Researcher: The target is an RNA polymerase sigma factor 70 region 4 type 2 domain-containing protein from Actinomycetota: MSPEEFTATYRQLLPQITKYLARRVSPSDVEEIASRIFEIAWLKRTQAPKGFELPWLYRIAGYVVANHRRSENTKASFLLGFRPIDSSPSAEEIAISDLALSEAWAKLTPAERLVISLSAFEGLDNPSAAITLEISTNAFALRLSKAKAKLRKLLS

The starting binder is a nanobody: QVQLVESGGGMVQPGGSLRLSCAASGFTSNNDVSSWVRRAPGKGPEWVSTIIGFLDRTYYADSVKGRFTISRDNAKNTLYLQMNSLKPEDTALYYCARSSFGSILRGRSRHWGQGTQVTVSS

Co-folded model of the target and the binder:
Amino acid sequence: MSPEEFTATYRQLLPQITKYLARRVSPSDVEEIASRIFEIAWLKRTQAPKGFELPWLYRIAGYVVANHRRSENTKASFLLGFRPIDSSPSAEEIAISDLALSEAWAKLTPAERLVISLSAFEGLDNPSAAITLEISTNAFALRLSKAKAKLRKLLS
Amino acid sequence: QVQLVESGGGMVQPGGSLRLSCAASGFTSNNDVSSWVRRAPGKGPEWVSTIIGFLDRTYYADSVKGRFTISRDNAKNTLYLQMNSLKPEDTALYYCARSSFGSILRGRSRHWGQGTQVTVSS
């Protein structure tokens, strides 16, 4: 695969990698970490499963983010700033407030947040998310079900 | 560019039914967190109902429990409020507010529609 072929295949995935990183690292680090992810993807491009390039990139991203966190504050990367100010017609009394959602999310483990994020935020189906985590599809489905059940309980 | 358009309001007698719709453009999410809020004449906003799509959970204000049902149609990107057994006190301008769980965690404001009027009178 030439550099041109790689760029043509993977350029369209950069927005999704950028969104993935924005949920997990400081905004100032997103470009540097994205560069690292695509550099590793280039070096390992023969290992990419055809038709599953995005979940394979998310696997690489998970390793790069984990290494980055050894030198960073990981709590900030999973709890983006909460802005409780609604513009208009702002209801101060939505029963499930943005704060309640953020607090419930913060009470999940990193592993629980990851499985929900891959499914709900990254939009991966169970087989694709299982590729990302290097586990079976059934194992992913079970972990996702348990994590969602915990989040439901936290939101009463 | 997100735009929300409510529809389905109108005048109805007590005991009647209406179905409100909130069609979205520029917004799609399987992790939708969306609400209906109403404002009666001379009063502040009152929360009515919330749906958290990826948890399959719905929530209702006590004043509407058993009478109202929130739902959504992912294919049409539309939020609904089915209102049954309507009472004069349900008279209000009804707004939809839509977001996603990820956007909420990032501190982003909800998107709001312009509202649709519901009037319940004899």

Where does it sit?

Modeller: Mostly against helices. Its CDR2 residues Phe54 and Leu55 lie among the target's Ile116, Ala120, Lys148, Leu151 and Arg152. CDR3 covers the target's Leu101, Trp105 and Phe121 and reaches Ile94 and Asp98. Numbering is sequential along each chain, not an antibody scheme. All structures and binding outcomes here are computed predictions, not measurements.

Researcher: What happens with isoleucine 52 to leucine plus glycine 107 to leucine?

Modeller: The variant is predicted to bind worse. Originally, Ile52 grazes the target's Leu101 and Leu155, and Gly107 its Arg83. The variant has no reliable pose, and these faint contacts don't identify the cause.

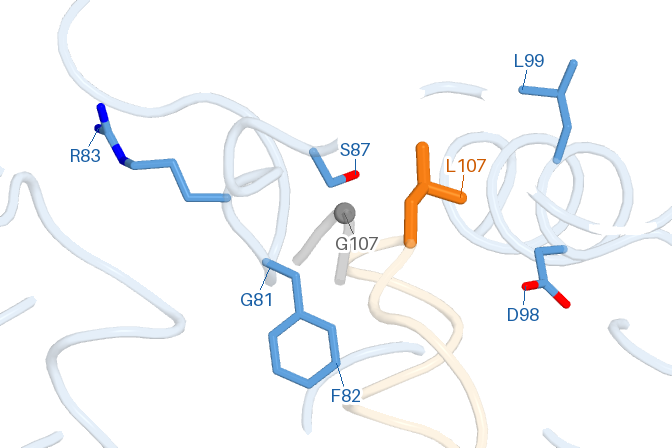
Glycine 107 to leucine, with the old residue gray, the new orange, and target residues including Arg83 and Asp98 blue. Dashes in these pictures mark polar contacts in a single prediction; the text follows the consensus of the predictions, so the two can differ.

Researcher: And tyrosine 59 to histidine?

Modeller: Predicted affinity is lower. Tyr59 only brushes the target's Leu155, which doesn't explain why the histidine variant cannot be placed with confidence.

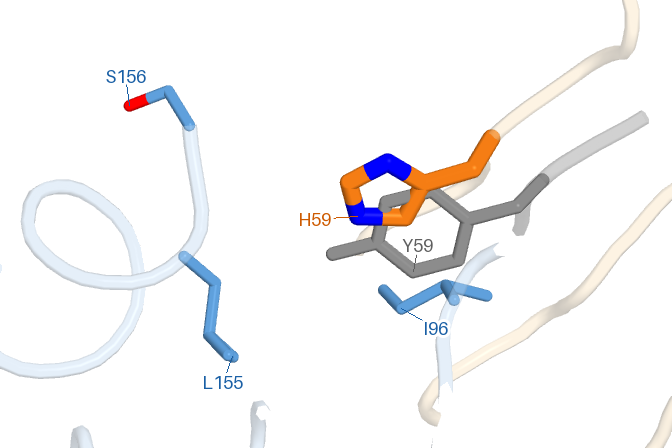
Tyrosine 59 to histidine, with target Ile96, Leu155 and Ser156.

Researcher: Phenylalanine 54 to glutamine?

Modeller: It is predicted to bind far worse, with no dependable pose. The phenylalanine ring rests against the target's Ile116, Ala120 and Leu151, a hydrophobic patch that flexible, polar glutamine probably covers poorly.

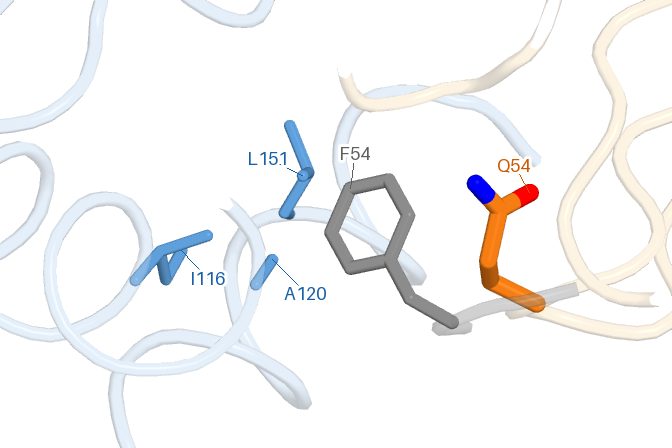
Phenylalanine 54 to glutamine, with target Ile116, Ala120 and Leu151.

Researcher: Serine 35 to glycine together with leucine 55 to glycine?

Modeller: The pair is predicted to be very harmful. Ser35, in CDR1, hardly reaches the target's Ile94, whereas Leu55 nestles against its Lys148, Leu151 and Arg152, with a backbone hydrogen bond to Arg152. The variant's placement is uncertain. Glycine removes packing and loosens the backbone, which could matter at either position.

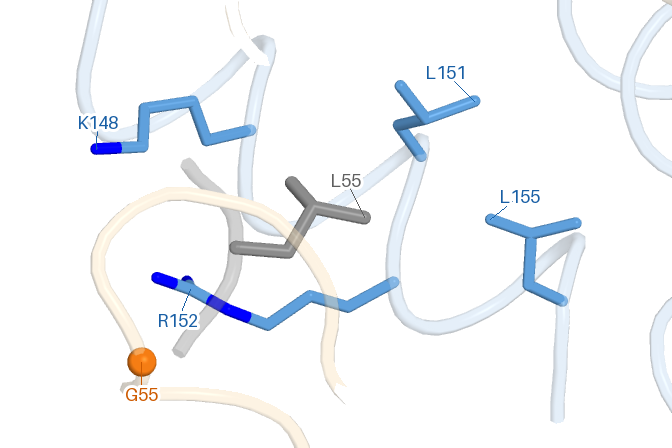
Leucine 55 to glycine, overlaid on the earlier pose, with target Lys148, Leu151 and Arg152.

Researcher: What about leucine 55 to phenylalanine with isoleucine 104 to leucine?

Modeller: Predicted affinity is far lower, and no convincing pose emerges. Ile104, in CDR3, lies against the target's Asp98 and Leu101, so both mutations reshape packed side chains, and this variant cannot separate their effects.

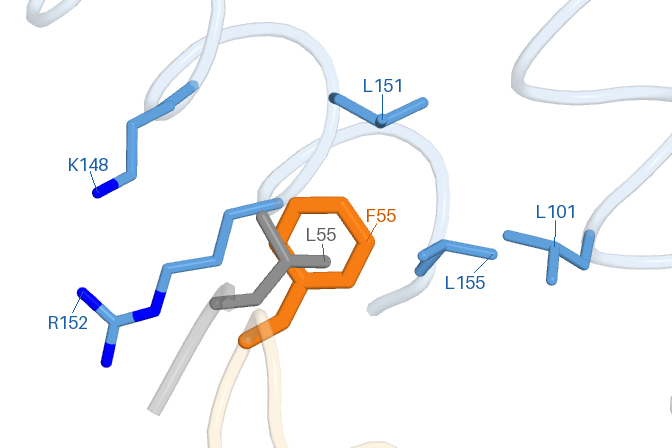
Leucine 55 to phenylalanine, with target Leu101, Lys148, Leu151 and Arg152.

Researcher: Arginine 110 to phenylalanine?

Modeller: It is predicted to be strongly deleterious. This CDR3 arginine leans on the target's Ile94 and forms a salt bridge with its Asp98. Phenylalanine yields no reliable pose, perhaps because a rigid, uncharged ring is poorly suited beside that acid.

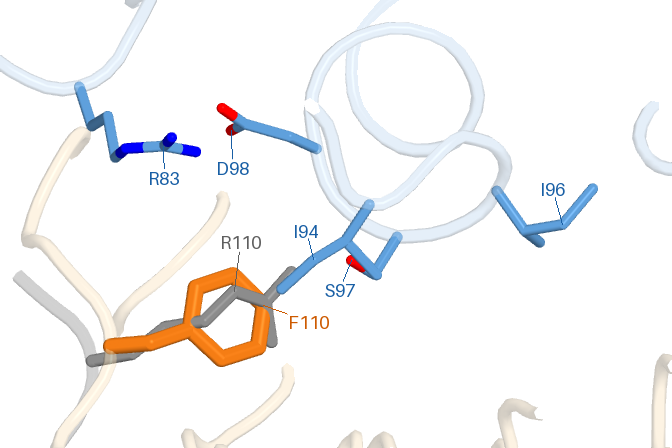
Arginine 110 to phenylalanine, with target residues including Ile94 and Asp98.

Researcher: And leucine 55 to phenylalanine alone?

Modeller: It is predicted to bind far worse, again without a trustworthy pose, so this mutation suffices without the change at 104. The space beside the target's Lys148, Leu151 and Arg152 seems to fit leucine better than a broad ring.

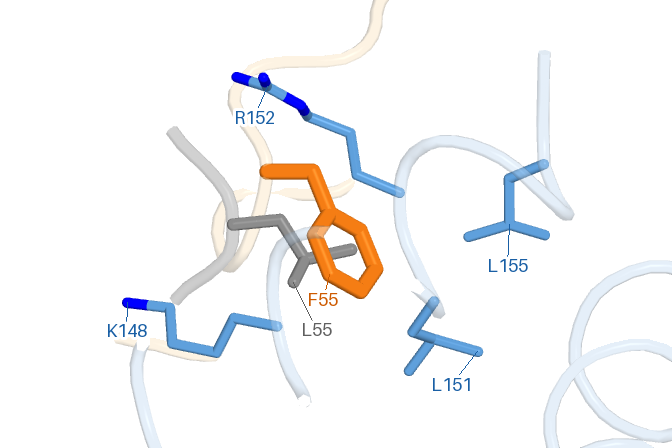
Leucine 55 to phenylalanine, with target Lys148, Leu151, Arg152 and Leu155.

Researcher: Arginine 106 to alanine?

Modeller: It is predicted to be neutral. Arg106, in CDR3, sits near the target's likewise positive Arg23, while alanine just skims its Leu80, Gly81 and Arg83. Any repulsion apparently costs little, and the mutation is not kept.

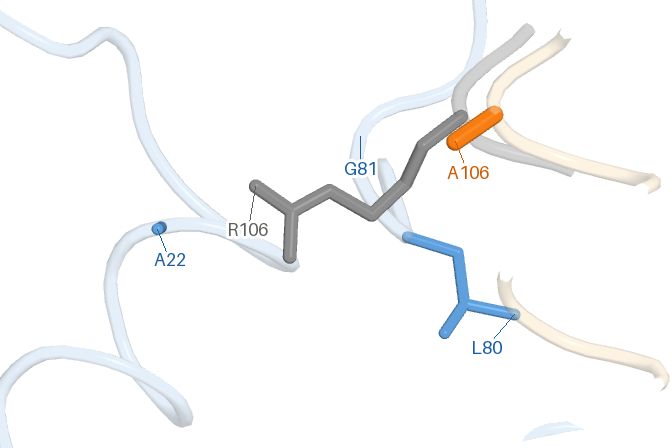
Arginine 106 to alanine, with target Ala22, Leu80 and Gly81.

Researcher: Tyrosine 59 to methionine?

Modeller: Predicted affinity is about the same. A glancing contact with the target's Leu155 gives way to one with its Ser97, and the binder's Pro45 meets target Ser90. The starting sequence remains the working design.

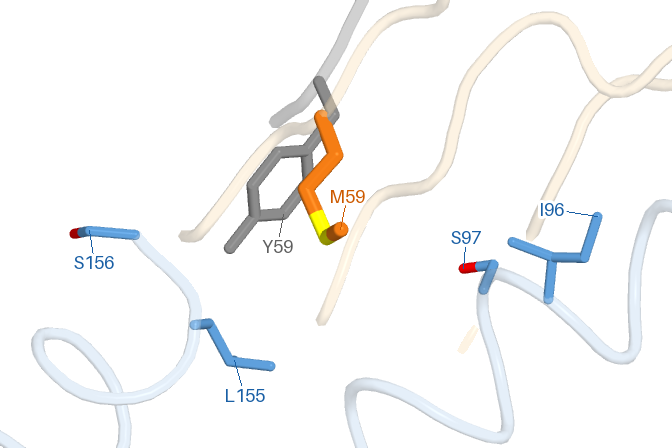
Tyrosine 59 to methionine, with target Ser97 and Leu155.

Researcher: What does phenylalanine 54 to tyrosine do?

Modeller: It is predicted to bind better. The ring stays on the target's Ile116 and Ala120, trades Leu151 for packing against Lys148, and hydrogen bonds to Ser119. Its backbone bond to Lys148 goes, as does binder Leu55's contact there, while binder Leu105 gains target Leu101. The hydroxyl plausibly adds a polar anchor while the ring preserves hydrophobic cover. Tyr54 enters the working design.

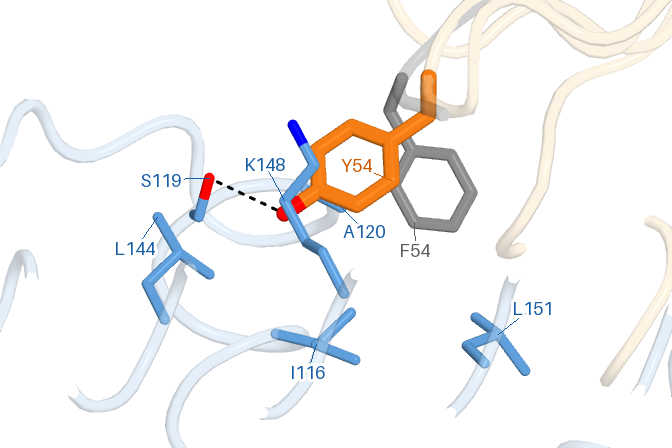
Phenylalanine 54 to tyrosine, with target Ile116, Ser119, Ala120 and Lys148.

Researcher: Arginine 57 to phenylalanine with glycine 102 to leucine?

Modeller: Together they are predicted to be beneficial. Arg57, in CDR2, hydrogen bonds to the backbone of target Arg152 but brings two positive charges together. Phe57 instead lies against Arg152 and Leu155. In CDR3, Leu102 presses on target Phe121, which glycine scarcely reaches. The pose shifts: binder Leu55 regains Lys148 and Arg106 meets target Phe82, while framework Val37 and Trp47 lose contacts and Arg110 loses its salt bridge. Added packing and relieved repulsion may both contribute, and both mutations are kept.

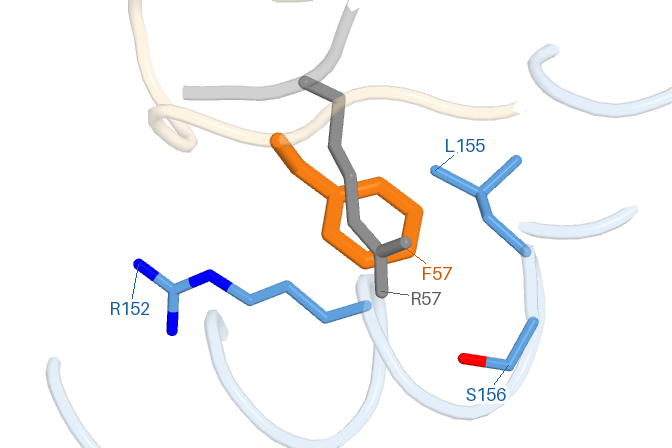
Arginine 57 to phenylalanine, with target Arg152, Leu155 and Ser156.

Researcher: Tyrosine 59 to alanine?

Modeller: It is predicted to be harmless, without a gain. Tyr59 now rests on target Leu155, whereas alanine makes no lasting contact. The binder's Arg110 recovers its salt bridge and Tyr54 loses packing against target Ile116 and Ser119, changes that may offset each other. Tyr59 stays.

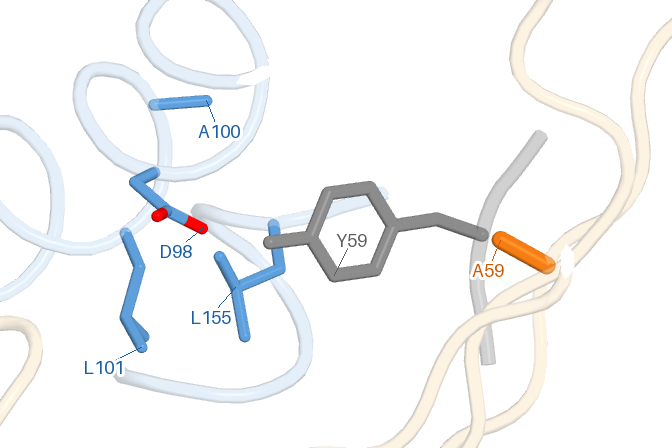
Tyrosine 59 to alanine, with target Asp98, Leu101 and Leu155.

Researcher: Leucine 102 to glutamate?

Modeller: Predicted affinity is higher. Glutamate keeps the contact with target Phe121 and adds packing and a salt bridge with Arg23, so a negative charge seems to suit this spot. Elsewhere, binder Trp47 returns to target Glu93, Tyr59 hydrogen bonds to target Ser97, and Arg110 pairs with target Asp98 again. Glu102 joins the working design.

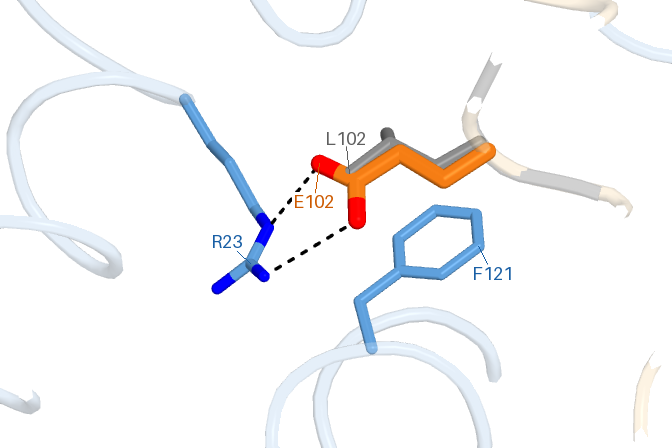
Leucine 102 to glutamate, with target Arg23 and Phe121.

Researcher: Tyrosine 54 to serine?

Modeller: The variant is predicted to bind worse. Serine loses tyrosine's packing and its bond to target Ser119, only grazing Ala120. The binder shifts, and its Leu55 leaves target Lys148 and Leu151 for Ile116. A hydroxyl apparently needs the ring's reach and bulk here.

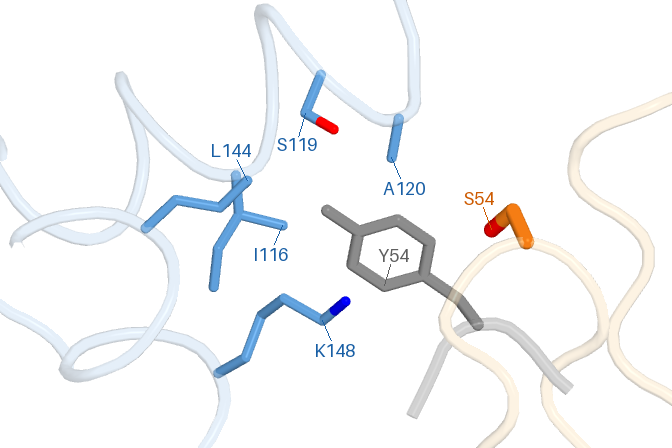
Tyrosine 54 to serine, with target Ile116, Ser119 and Ala120.

Researcher: Glutamate 102 to proline?

Modeller: That is predicted to be harmful. Proline still meets target Phe121 but loses Arg23. This supports a role for the salt bridge, although proline may also constrain the loop.

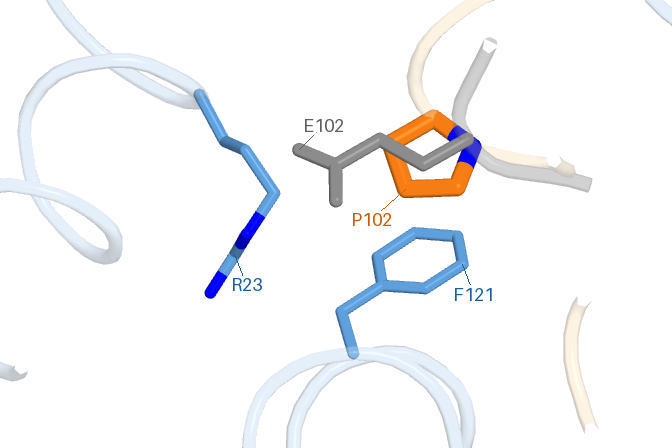
Glutamate 102 to proline, with target Arg23 and Phe121.

Researcher: Leucine 55 to glutamine with phenylalanine 101 to tryptophan?

Modeller: Predicted affinity is far lower. Gln55 leaves leucine's site for target Ser119. In CDR3, Trp101 keeps phenylalanine's contacts with the target's Leu101, Trp105 and Phe121 but loses Leu151. The pose moves, bringing binder Asp32 into a salt bridge with target Arg23 and breaking binder Asn31's bond to the Ala120 backbone. Polarity at 55, bulk at 101 or both could be responsible.

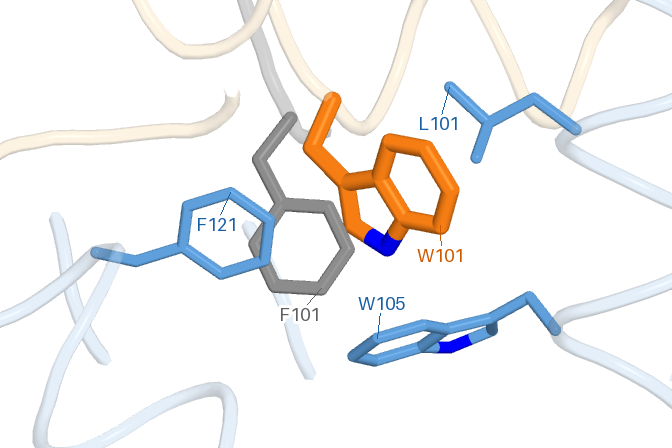
Phenylalanine 101 to tryptophan, with the old binder overlaid on the new pose, beside target Leu101, Trp105 and Phe121.

Researcher: Which design is best overall?

Modeller: The one carrying Tyr54, Phe57 and Glu102. It is predicted to bind far better than the start, with a confidently modelled interface: QVQLVESGGGMVQPGGSLRLSCAASGFTSNNDVSSWVRRAPGKGPEWVSTIIGYLDFTYYADSVKGRFTISRDNAKNTLYLQMNSLKPEDTALYYCARSSFESILRGRSRHWGQGTQVTVSS

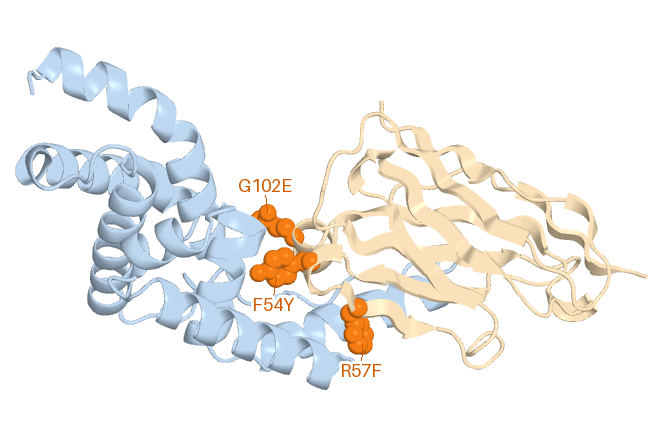
The final complex, with the target pale blue, the binder pale orange, and side chains that differ from the start as orange spheres.

Researcher: What does this target want from a binder?

Modeller: In CDR2, the predictions favor an aromatic ring at 54, preferably tyrosine reaching target Ser119, and leucine at 55 against target Leu151. Phenylalanine at 57 fits beside target Arg152 and Leu155, though its benefit is never isolated.

In CDR3, they favor glutamate at 102 facing target Arg23 and arginine at 110 facing target Asp98. The binder's Phe101, Ile104 and Leu105 cover the hydrophobic surface of the target's Leu101, Trp105 and Phe121, though none is varied alone. Binder position 106 tolerates alanine, and 59 tolerates methionine or alanine, but not histidine.

The predictions argue against glutamine or serine at 54, phenylalanine at 55 or 110, and proline at 102. Glycine and glutamine at 55 are also suspect, but appear only alongside other mutations.